Mutational analysis of a nanobody against a flavin reductase family protein

A loop proline, nestled against CDR and framework side chains of the starting nanobody, marks the site on the target, a flavin reductase family protein from Komagataeibacter rhaeticus. All structures and binding outcomes here are computed, not measured.

Target sequence: MDKSFREAMSRLASGVCIVATDGVAGRAGATLTSVTSVTDSPGTVLLCLNRNSMSLPAILGNGVLSINILAQTHRPISDCFASPIRHEEKFRNGIWTFSTGRCPALEGSLATLQCSIASSVESGSHTVMFCTVNEIDLHDAPAQPLIYFSRGYVNNQPQT

Starting nanobody: QVQLVESGGGLVQAGGSLRLSCAASGYIDGDYYFGWFRQAPGKEREGVAAMFLDSGYLLYADSVKGRFTISRDKGKNTVYLQMDSLKPEDTATYYCAAIDLFGRSGGDEHWGQGTQVTVSS

In silico complex, binder last:
């Protein structure tokens, strides 16, 4: 089951995001591909994090997060935020905006969503978080999305 | 199933070098990165270096940057950690691991048994 399930999921092309938080519980961030739109009434997304994620305690403790939808130019930053290095070291990679009352925002993201956690559910190894979207920043300049498919990042080549 | 076995640990004087090896049996392709981790007595395990197979990207903790180098011999299915300019604070048990990337492998982690590195002054 596990091997077949992973193979099936590897065939689902997914946009790459970095979730970030800041506040009394600290600053943290993690790369993931589990962000999904739920409804726009009000704007709601969900995302899934491993219960052992180094970012989860800060995210839950702060109760807020940003979702940064990555561009292809963020490929090195994506790997950085997936790695086991300390959060303060991670945020020295990429250009981040740190504003009072907001979670960190990555420059050049296709969009940045500022969210509050509305509820969470444990499911096996993961915590599923339903997040209310409070603010949206859209990047106006043309950019290609960072996509993960079939165990690798997708090249930015036109489809035939 | 992936099986990881570390070797190359030992006692070395400060300023010396060691090369750790992590031999992998089974298939390691997919949504994993390789990491080297260490744990000193009474301290939490910390990430030291990571290798991302698809991108070829290499990452190092600040505490070892410029002194440690992660590399791979694809033909032998082995990952290495070259440790130069060793300091007493590098004394720890070192582990290699294949770690779930982005949560796409169900949070799976495959760990070696660890190898001891002791750096004497």
């Amino acid at each position: 089951m596990d091997k077949s399930f992973r193979e099936a999921m590897s065939r689902l092309a997914s946009g790459v995001c970095i979730v970030a938080t800041d506040g009394v519980a600290g600053r943290a961030g993690a790369t993931l591909t589990s962000v999904t739109s739920v409804t726009d009434s009000p704007g709601t997304v969900l995302l899934c994090l491993n219960r052992n994620s180094m970012s989860l305690p800060a995210i839950l403790g702060n109760g807020v997060l940003s979702i940064n939808i990555l561009a292809q130019t963020h490929r090195p930053i994506s790997d950085c935020f997936a790695s086991p290095i300390r959060h303060e070291e991670k945020f020295r990679n990429g250009i981040w905006t740190f504003s009072t009352g907001r979670c960190p925002a990555l420059e050049g993201s296709l969009a940045t969503l500022q969210c509050s956690i509305a509820s969470s559910v444990e499911s096996g190894s993961h915590t599923v978080m339903f997040c209310t979207v409070n603010e949206i920043d859209l990047h106006d300049a043309p950019a290609q999305p960072l996509i993960y498919f079939s165990r690798g990042y997708v090249n930015n080549q036109p489809q035939t | 199933q992936v099986q990881l076995v570390e070797s190359g640990g030992g006692l070395v004087q400060a300023g010396g070098s060691l090369r750790l090896s992590c031999a992998a049996s089974g298939y390691i392709d997919g949504d994993y990165y390789f990491g080297w981790f260490r744990q000193a007595p009474g301290k939490e395990r910390e990430g030291v270096a990571a290798m991302f197979l698809d991108s070829g990207y290499l990452l190092y903790a600040d505490s070892v940057k410029g002194r440690f180098t992660i590399s791979r011999d694809k033909g032998k299915n082995t990952v290495y950690l070259q440790m130069d300019s060793l300091k007493p604070e590098d004394t720890a048990t070192y582990y290699c691991a294949a770690i779930d990337l982005f949560g796409r492998s169900g949070g799976d982690e495959h760990w070696g048994q660890g190898t001891q590195v002791t750096v004497s002054s």

Numbering is sequential along each chain rather than by an antibody scheme. The proline is target Pro84. Nearby, the binder's CDR2 covers target Asp79, while CDR1 and CDR3 meet at target Tyr148. Each variant is built on the running best and compared with it.

1. The mutation p.Tyr33His alters a CDR1 ring that rests on target Pro84. The modelled interface deteriorates sharply, and no reliable pose emerges. The smaller, more polar histidine probably covers the proline poorly.

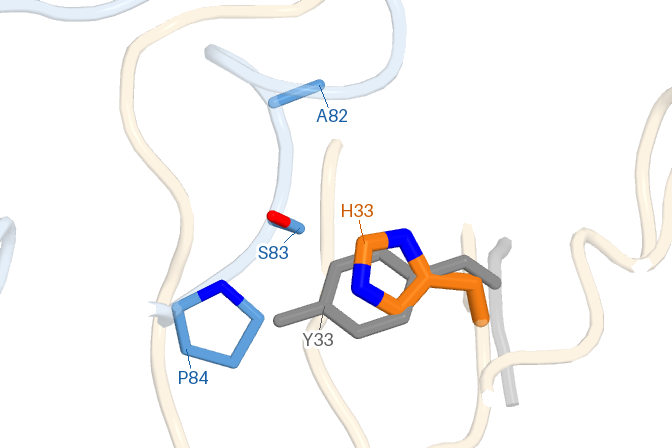
Binder p.Tyr33His beside target Ala82, Ser83 and Pro84, with the old side chain gray, the new one orange and target residues blue. Each close-up shows one of several predicted models, with close polar atoms joined by dashes; only those that persist from model to model count as bonds in the text.

2. In CDR3, p.Phe102Thr replaces a ring lying against target Thr31, Thr33, Ala82, Tyr148 and Tyr153. A large predicted loss follows. The nanobody cannot be placed with confidence, plausibly because a short, branched side chain fits this broad patch badly.

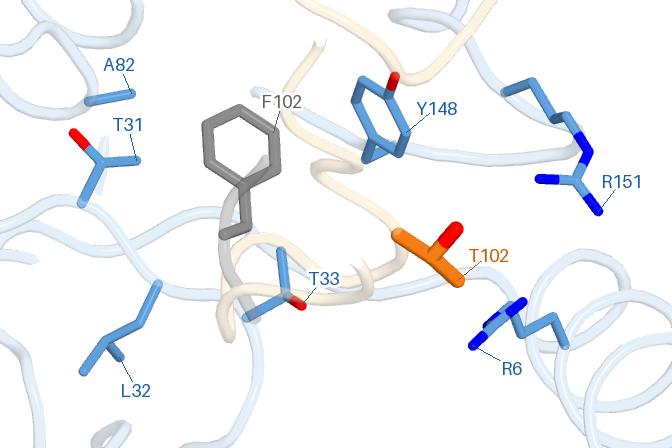
Binder p.Phe102Thr, laid onto the earlier pose, with target residues including Thr31, Thr33 and Tyr148.

3. The CDR2 mutation p.Leu59Tyr enlarges a residue touching target Cys80. The result is a predicted loss. The tyrosine contacts target Asp79, Cys80 and Ser83 and hydrogen-bonds to the backbones of Pro76 and Cys80, while binder Asp31 loses its bond to target Tyr148. These contacts do not readily explain the loss.

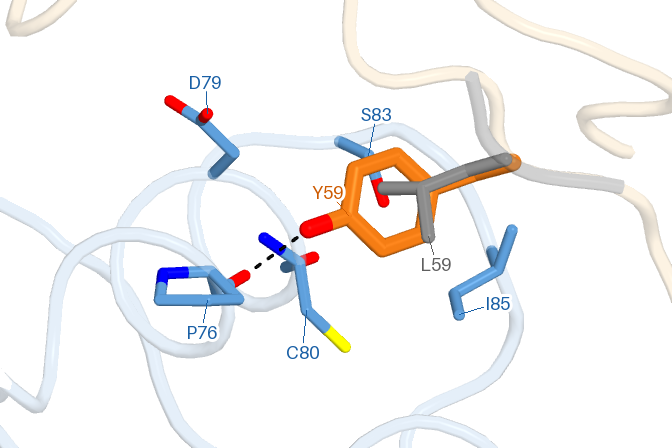
Binder p.Leu59Tyr with target Pro76, Asp79, Cys80, Ser83 and Ile85.

4. In CDR1, p.Asp31Tyr replaces a carboxylate that hydrogen-bonds to target Tyr148 and lies against Arg151. The modelled interface deteriorates. The new ring finds no steady partner and the pose shifts, with binder Tyr32 reaching target Ala82 as binder Phe52 and Phe102 leave it. A small acid probably suits the neighboring arginine better.

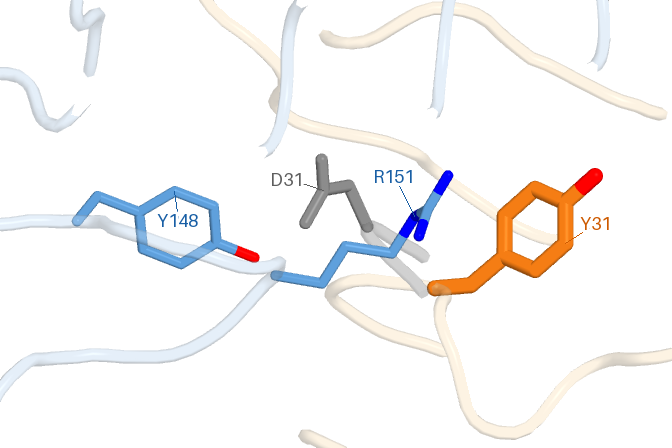
Binder p.Asp31Tyr with target Tyr148 and Arg151.

5. The adjacent mutation p.Gly30Ser changes a residue that only grazes target Arg151. The modelled interface improves, and this variant becomes the running best. Ser30 hydrogen-bonds to the Arg151 backbone, and binder Phe102 reaches target Leu32. The new bond may anchor CDR1 well enough to offset losses elsewhere, including the bond from binder Asp31 to target Tyr148.

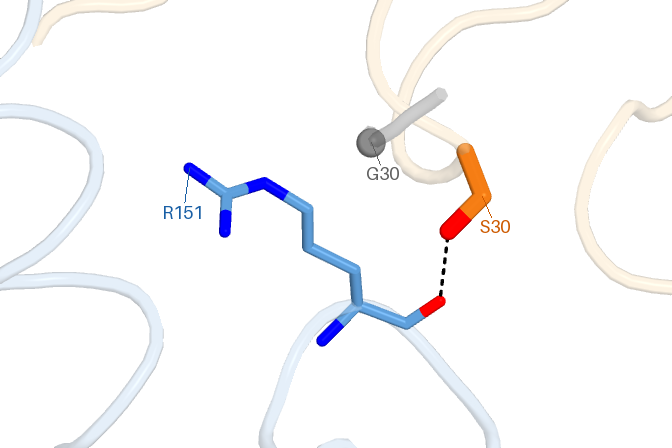
Binder p.Gly30Ser with target Arg151.

6. In CDR3, p.Gly103Ser adds a side chain where the backbone hydrogen-bonds to target His126. This brings a predicted loss. The serine keeps that bond and also touches target Asn50, so the contacts offer no clear cause.

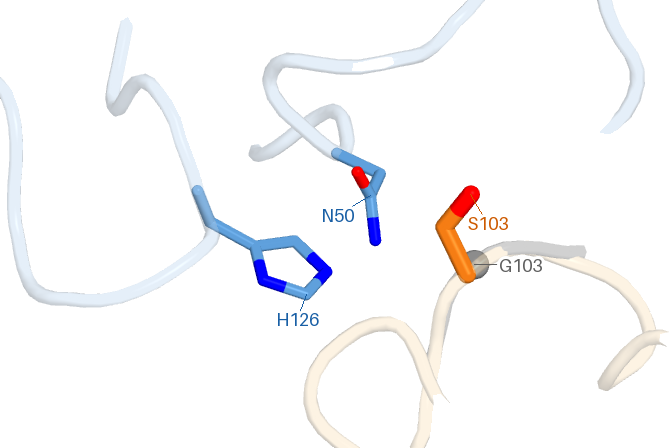
Binder p.Gly103Ser with target Asn50 and His126.

7. The mutation p.Gly107Asp puts a charge at a CDR3 position that brushes target Asn50 and His126. A predicted gain makes it the running best. Asp107 has no persistent target contact, but binder Asp108 now hydrogen-bonds to target Asn50, and binder Asp54 to the backbone of target Tyr153. The benefit seems indirect, perhaps arising from a less flexible or reshaped loop.

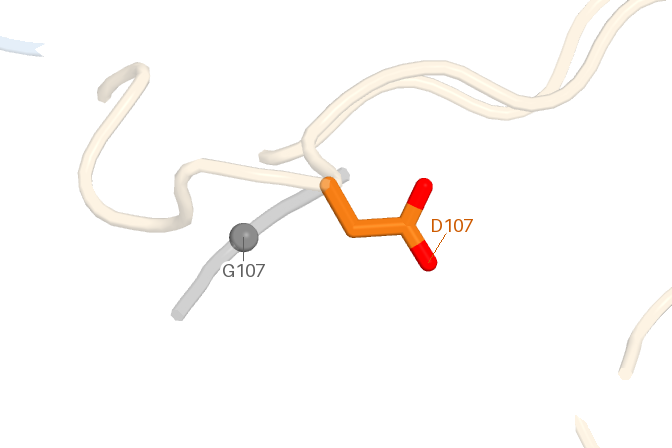
Binder p.Gly107Asp, with the old binder laid onto the new pose and no target residue near enough to draw.

8. With p.Tyr33Arg, a flexible cation replaces the ring now lying on target Ser83 and Pro84. The predicted loss is large, leaving no dependable pose. As with histidine, a more polar residue appears to be a poor partner for proline's hydrocarbon ring.

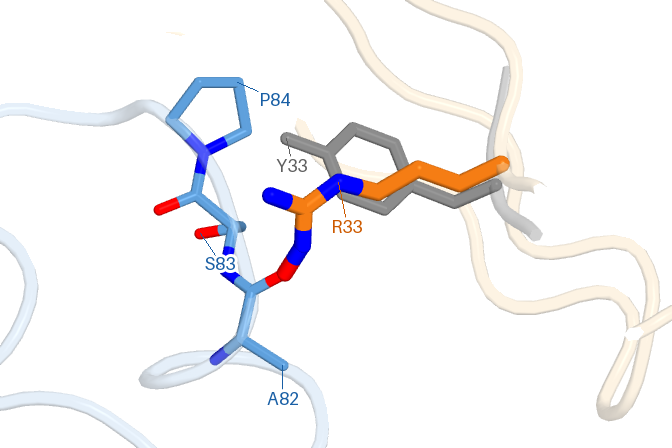
Binder p.Tyr33Arg with target Ala82, Ser83 and Pro84.

9. At the same position, p.Tyr33Trp enlarges the ring over target Ser83 and Pro84. The modelled interface deteriorates, though less than with histidine or arginine. Tryptophan keeps both contacts and hydrogen-bonds to the target Ala82 backbone, but binder Leu59 and Leu101 lose touch with target Ser83 and Ala82, respectively. Its bulk may disturb the surrounding packing.

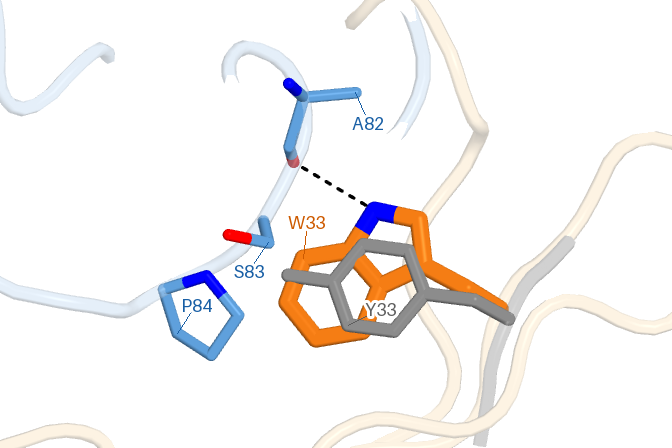
Binder p.Tyr33Trp with target Ala82, Ser83 and Pro84.

10. In CDR2, p.Phe52Lys replaces a ring set against target Asp79 and Ser83. The modelled interface deteriorates severely. Lysine forms a salt bridge with Asp79, but binder Ser30 loses its bond to target Arg151, among other rearrangements. The ion pair probably cannot repay the cost of removing the ring and stripping water from a charge.

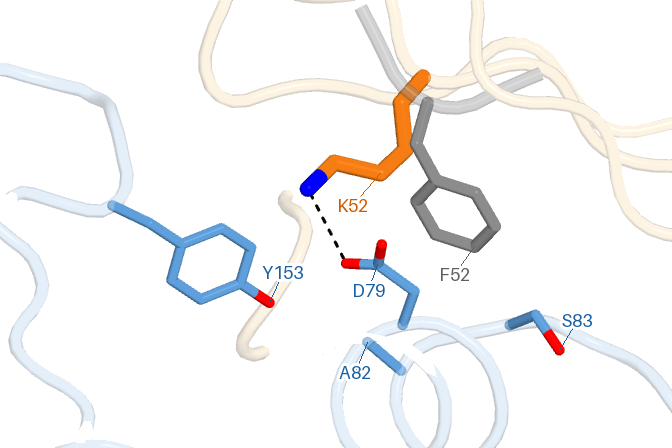
Binder p.Phe52Lys with target Asp79, Ala82, Ser83 and Tyr153.

11. The CDR3 mutation p.Ser105Gly trims a residue whose backbone hydrogen-bonds to target Asn50. Predicted binding is essentially unchanged, and the running best stands. Glycine makes the same bond, suggesting that the serine side chain contributes little.

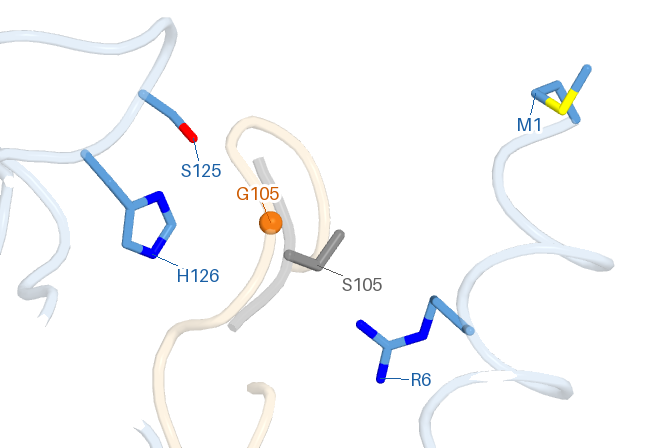
Binder p.Ser105Gly with target Met1, Arg6, Ser125 and His126.

12. In CDR2, p.Tyr57Thr shortens a side chain leaning on target Asp79. The modelled interface improves, and the mutation joins the running best. Threonine still touches Asp79 and now hydrogen-bonds to it, while binder Phe52 regains target Ala82. The shorter residue likely holds its hydroxyl at a better distance from the acid.

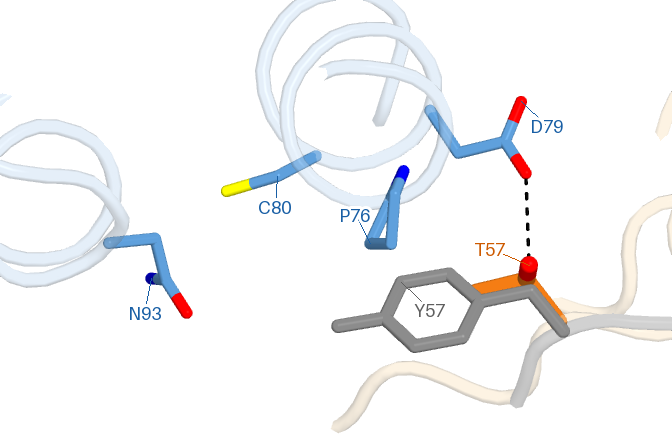
Binder p.Tyr57Thr with target Pro76, Asp79, Cys80 and Asn93.

13. The mutation p.Asp108Ser neutralizes a CDR3 residue hydrogen-bonded to target Asn50. The modelled interface holds about level, and the mutation is not kept. Serine also bonds to Asn50, so a polar group seems sufficient without the charge.

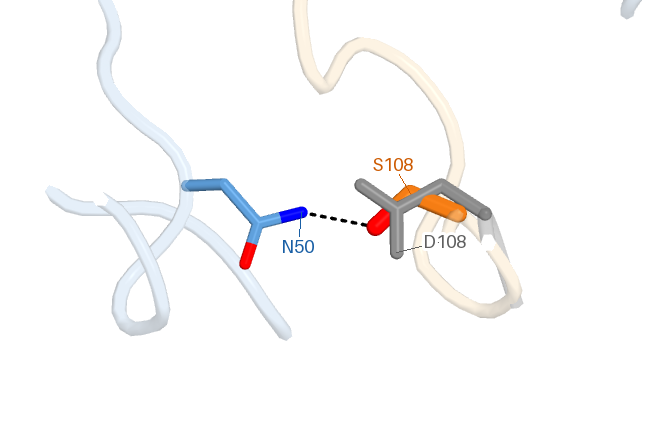
Binder p.Asp108Ser with target Asn50.

14. With p.Ser105Asp, an acid enters where the binder backbone bonds to target Asn50. There is no clear predicted gain or loss, and serine stays. Asp105 exchanges that bond for a salt bridge with target Arg6, apparently an even trade.

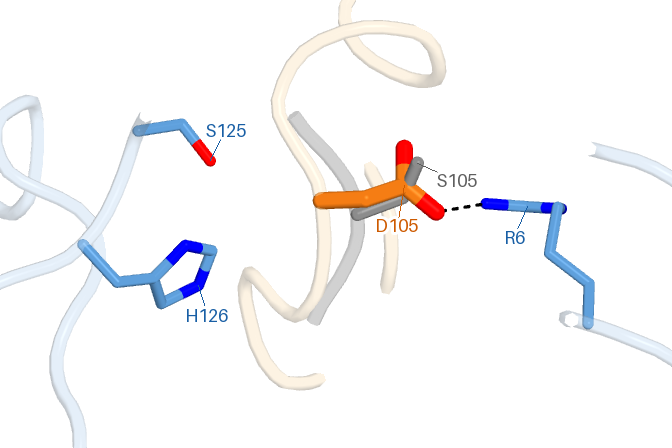
Binder p.Ser105Asp with target Arg6, Ser125 and His126.

15. The mutation p.Gly103Ser recurs, now where the glycine backbone bonds to both target Asn50 and His126. Predicted binding stays about the same, and glycine remains. Serine keeps the His126 bond and touches Asn50 without bonding to it. The difference from variant 6 suggests that its cost depends on the surrounding sequence.

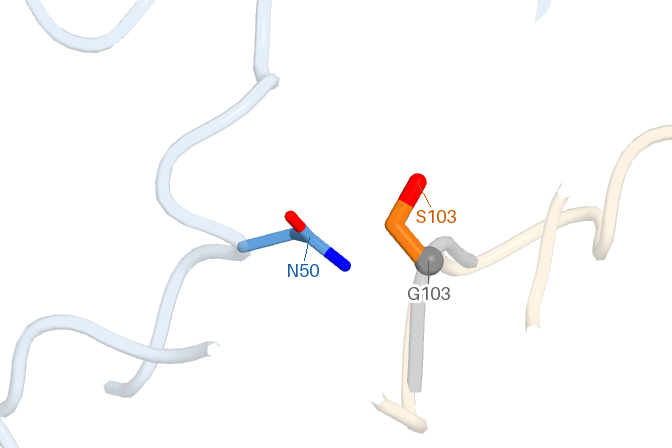
Binder p.Gly103Ser with target Asn50.

16. In CDR3, p.Phe102Gly removes the ring contacting target Thr31, Leu32, Thr33 and Tyr148. A predicted loss results. Glycine scarcely reaches Thr33, and binder Gly103 and Ser105 lose their backbone bonds to the target. The ring probably both fills the patch and positions the loop, although the contacts do not explain why threonine cost more in the starting design.

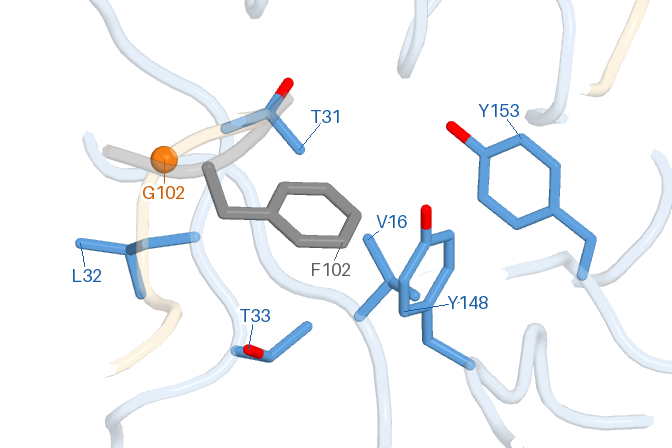
Binder p.Phe102Gly with target residues including Thr31, Leu32, Thr33 and Tyr148.

17. The reversion p.Asp107Gly removes an acid lying near the like charge of target Asp2. The modelled interface deteriorates. Glycine only skims target Asn50 and His126, and the backbones of binder Gly103 and Ser105 release Asn50. Consistent with variant 7, aspartate may organize CDR3 enough to outweigh any repulsion.

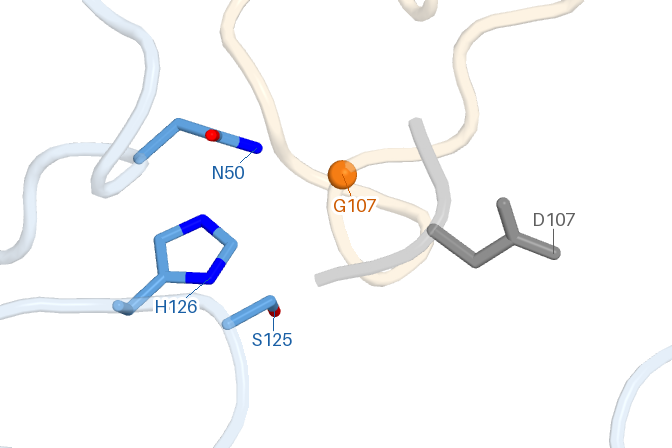
Binder p.Asp107Gly, with the old binder laid onto the new pose, beside target Asn50, Ser125 and His126.

18. In CDR2, p.Ser55Thr adds a methyl group to a residue hydrogen-bonded to target Asp79. The modelled interface is comparable, and serine is retained. Threonine preserves the bond and touches target Tyr153, so the shared hydroxyl is probably what matters.

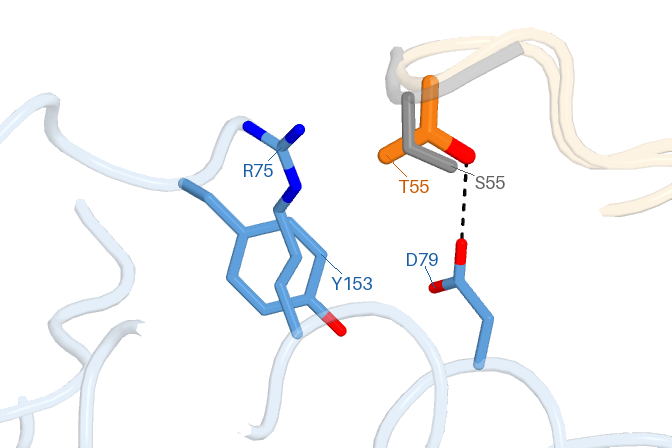
Binder p.Ser55Thr with target Arg75, Asp79 and Tyr153.

The best design overall is variant 12, carrying p.Gly30Ser, p.Tyr57Thr and p.Gly107Asp. It shows a large predicted gain over the start, and its interface is modelled with confidence.

Final nanobody: QVQLVESGGGLVQAGGSLRLSCAASGYIDSDYYFGWFRQAPGKEREGVAAMFLDSGTLLYADSVKGRFTISRDKGKNTVYLQMDSLKPEDTATYYCAAIDLFGRSGDDEHWGQGTQVTVSS

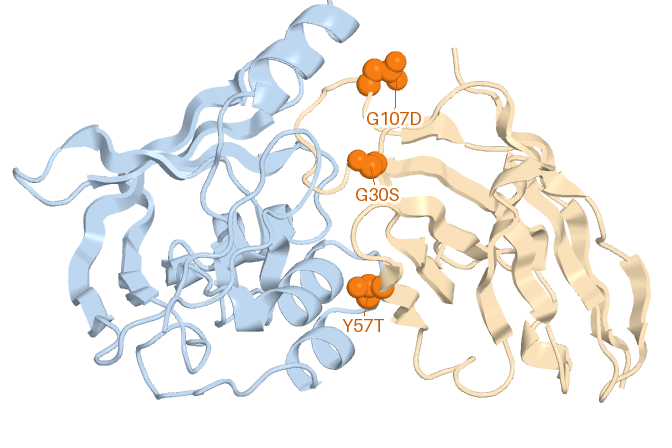
The whole final complex, with the target pale blue, the binder pale orange and side chains that differ from the start as orange spheres.

Against this target, the predictions favor a binder built around well-fitted aromatic rings: Tyr33 on target Pro84, Phe52 against target Asp79, Ala82 and Ser83, and Phe102 across target Thr31, Leu32, Thr33 and Tyr148. Around these they favor small hydroxyl residues, with Ser30 bonding to the target Arg151 backbone and Ser55 and Thr57 to target Asp79. Aspartate is preferred at binder position 31, where it finally forms a salt bridge with target Arg151, and at 107, where it seems to help CDR3 meet target Asn50. Binder positions 55, 105 and 108 tolerate the small replacements tried.

The predictions disfavor exchanging the rings at binder positions 33, 52 and 102 for small or charged residues, adding aromatic bulk at 31, 33 or 59, and leaving glycine at 107. An added hydrogen bond or salt bridge does not by itself bring a predicted gain.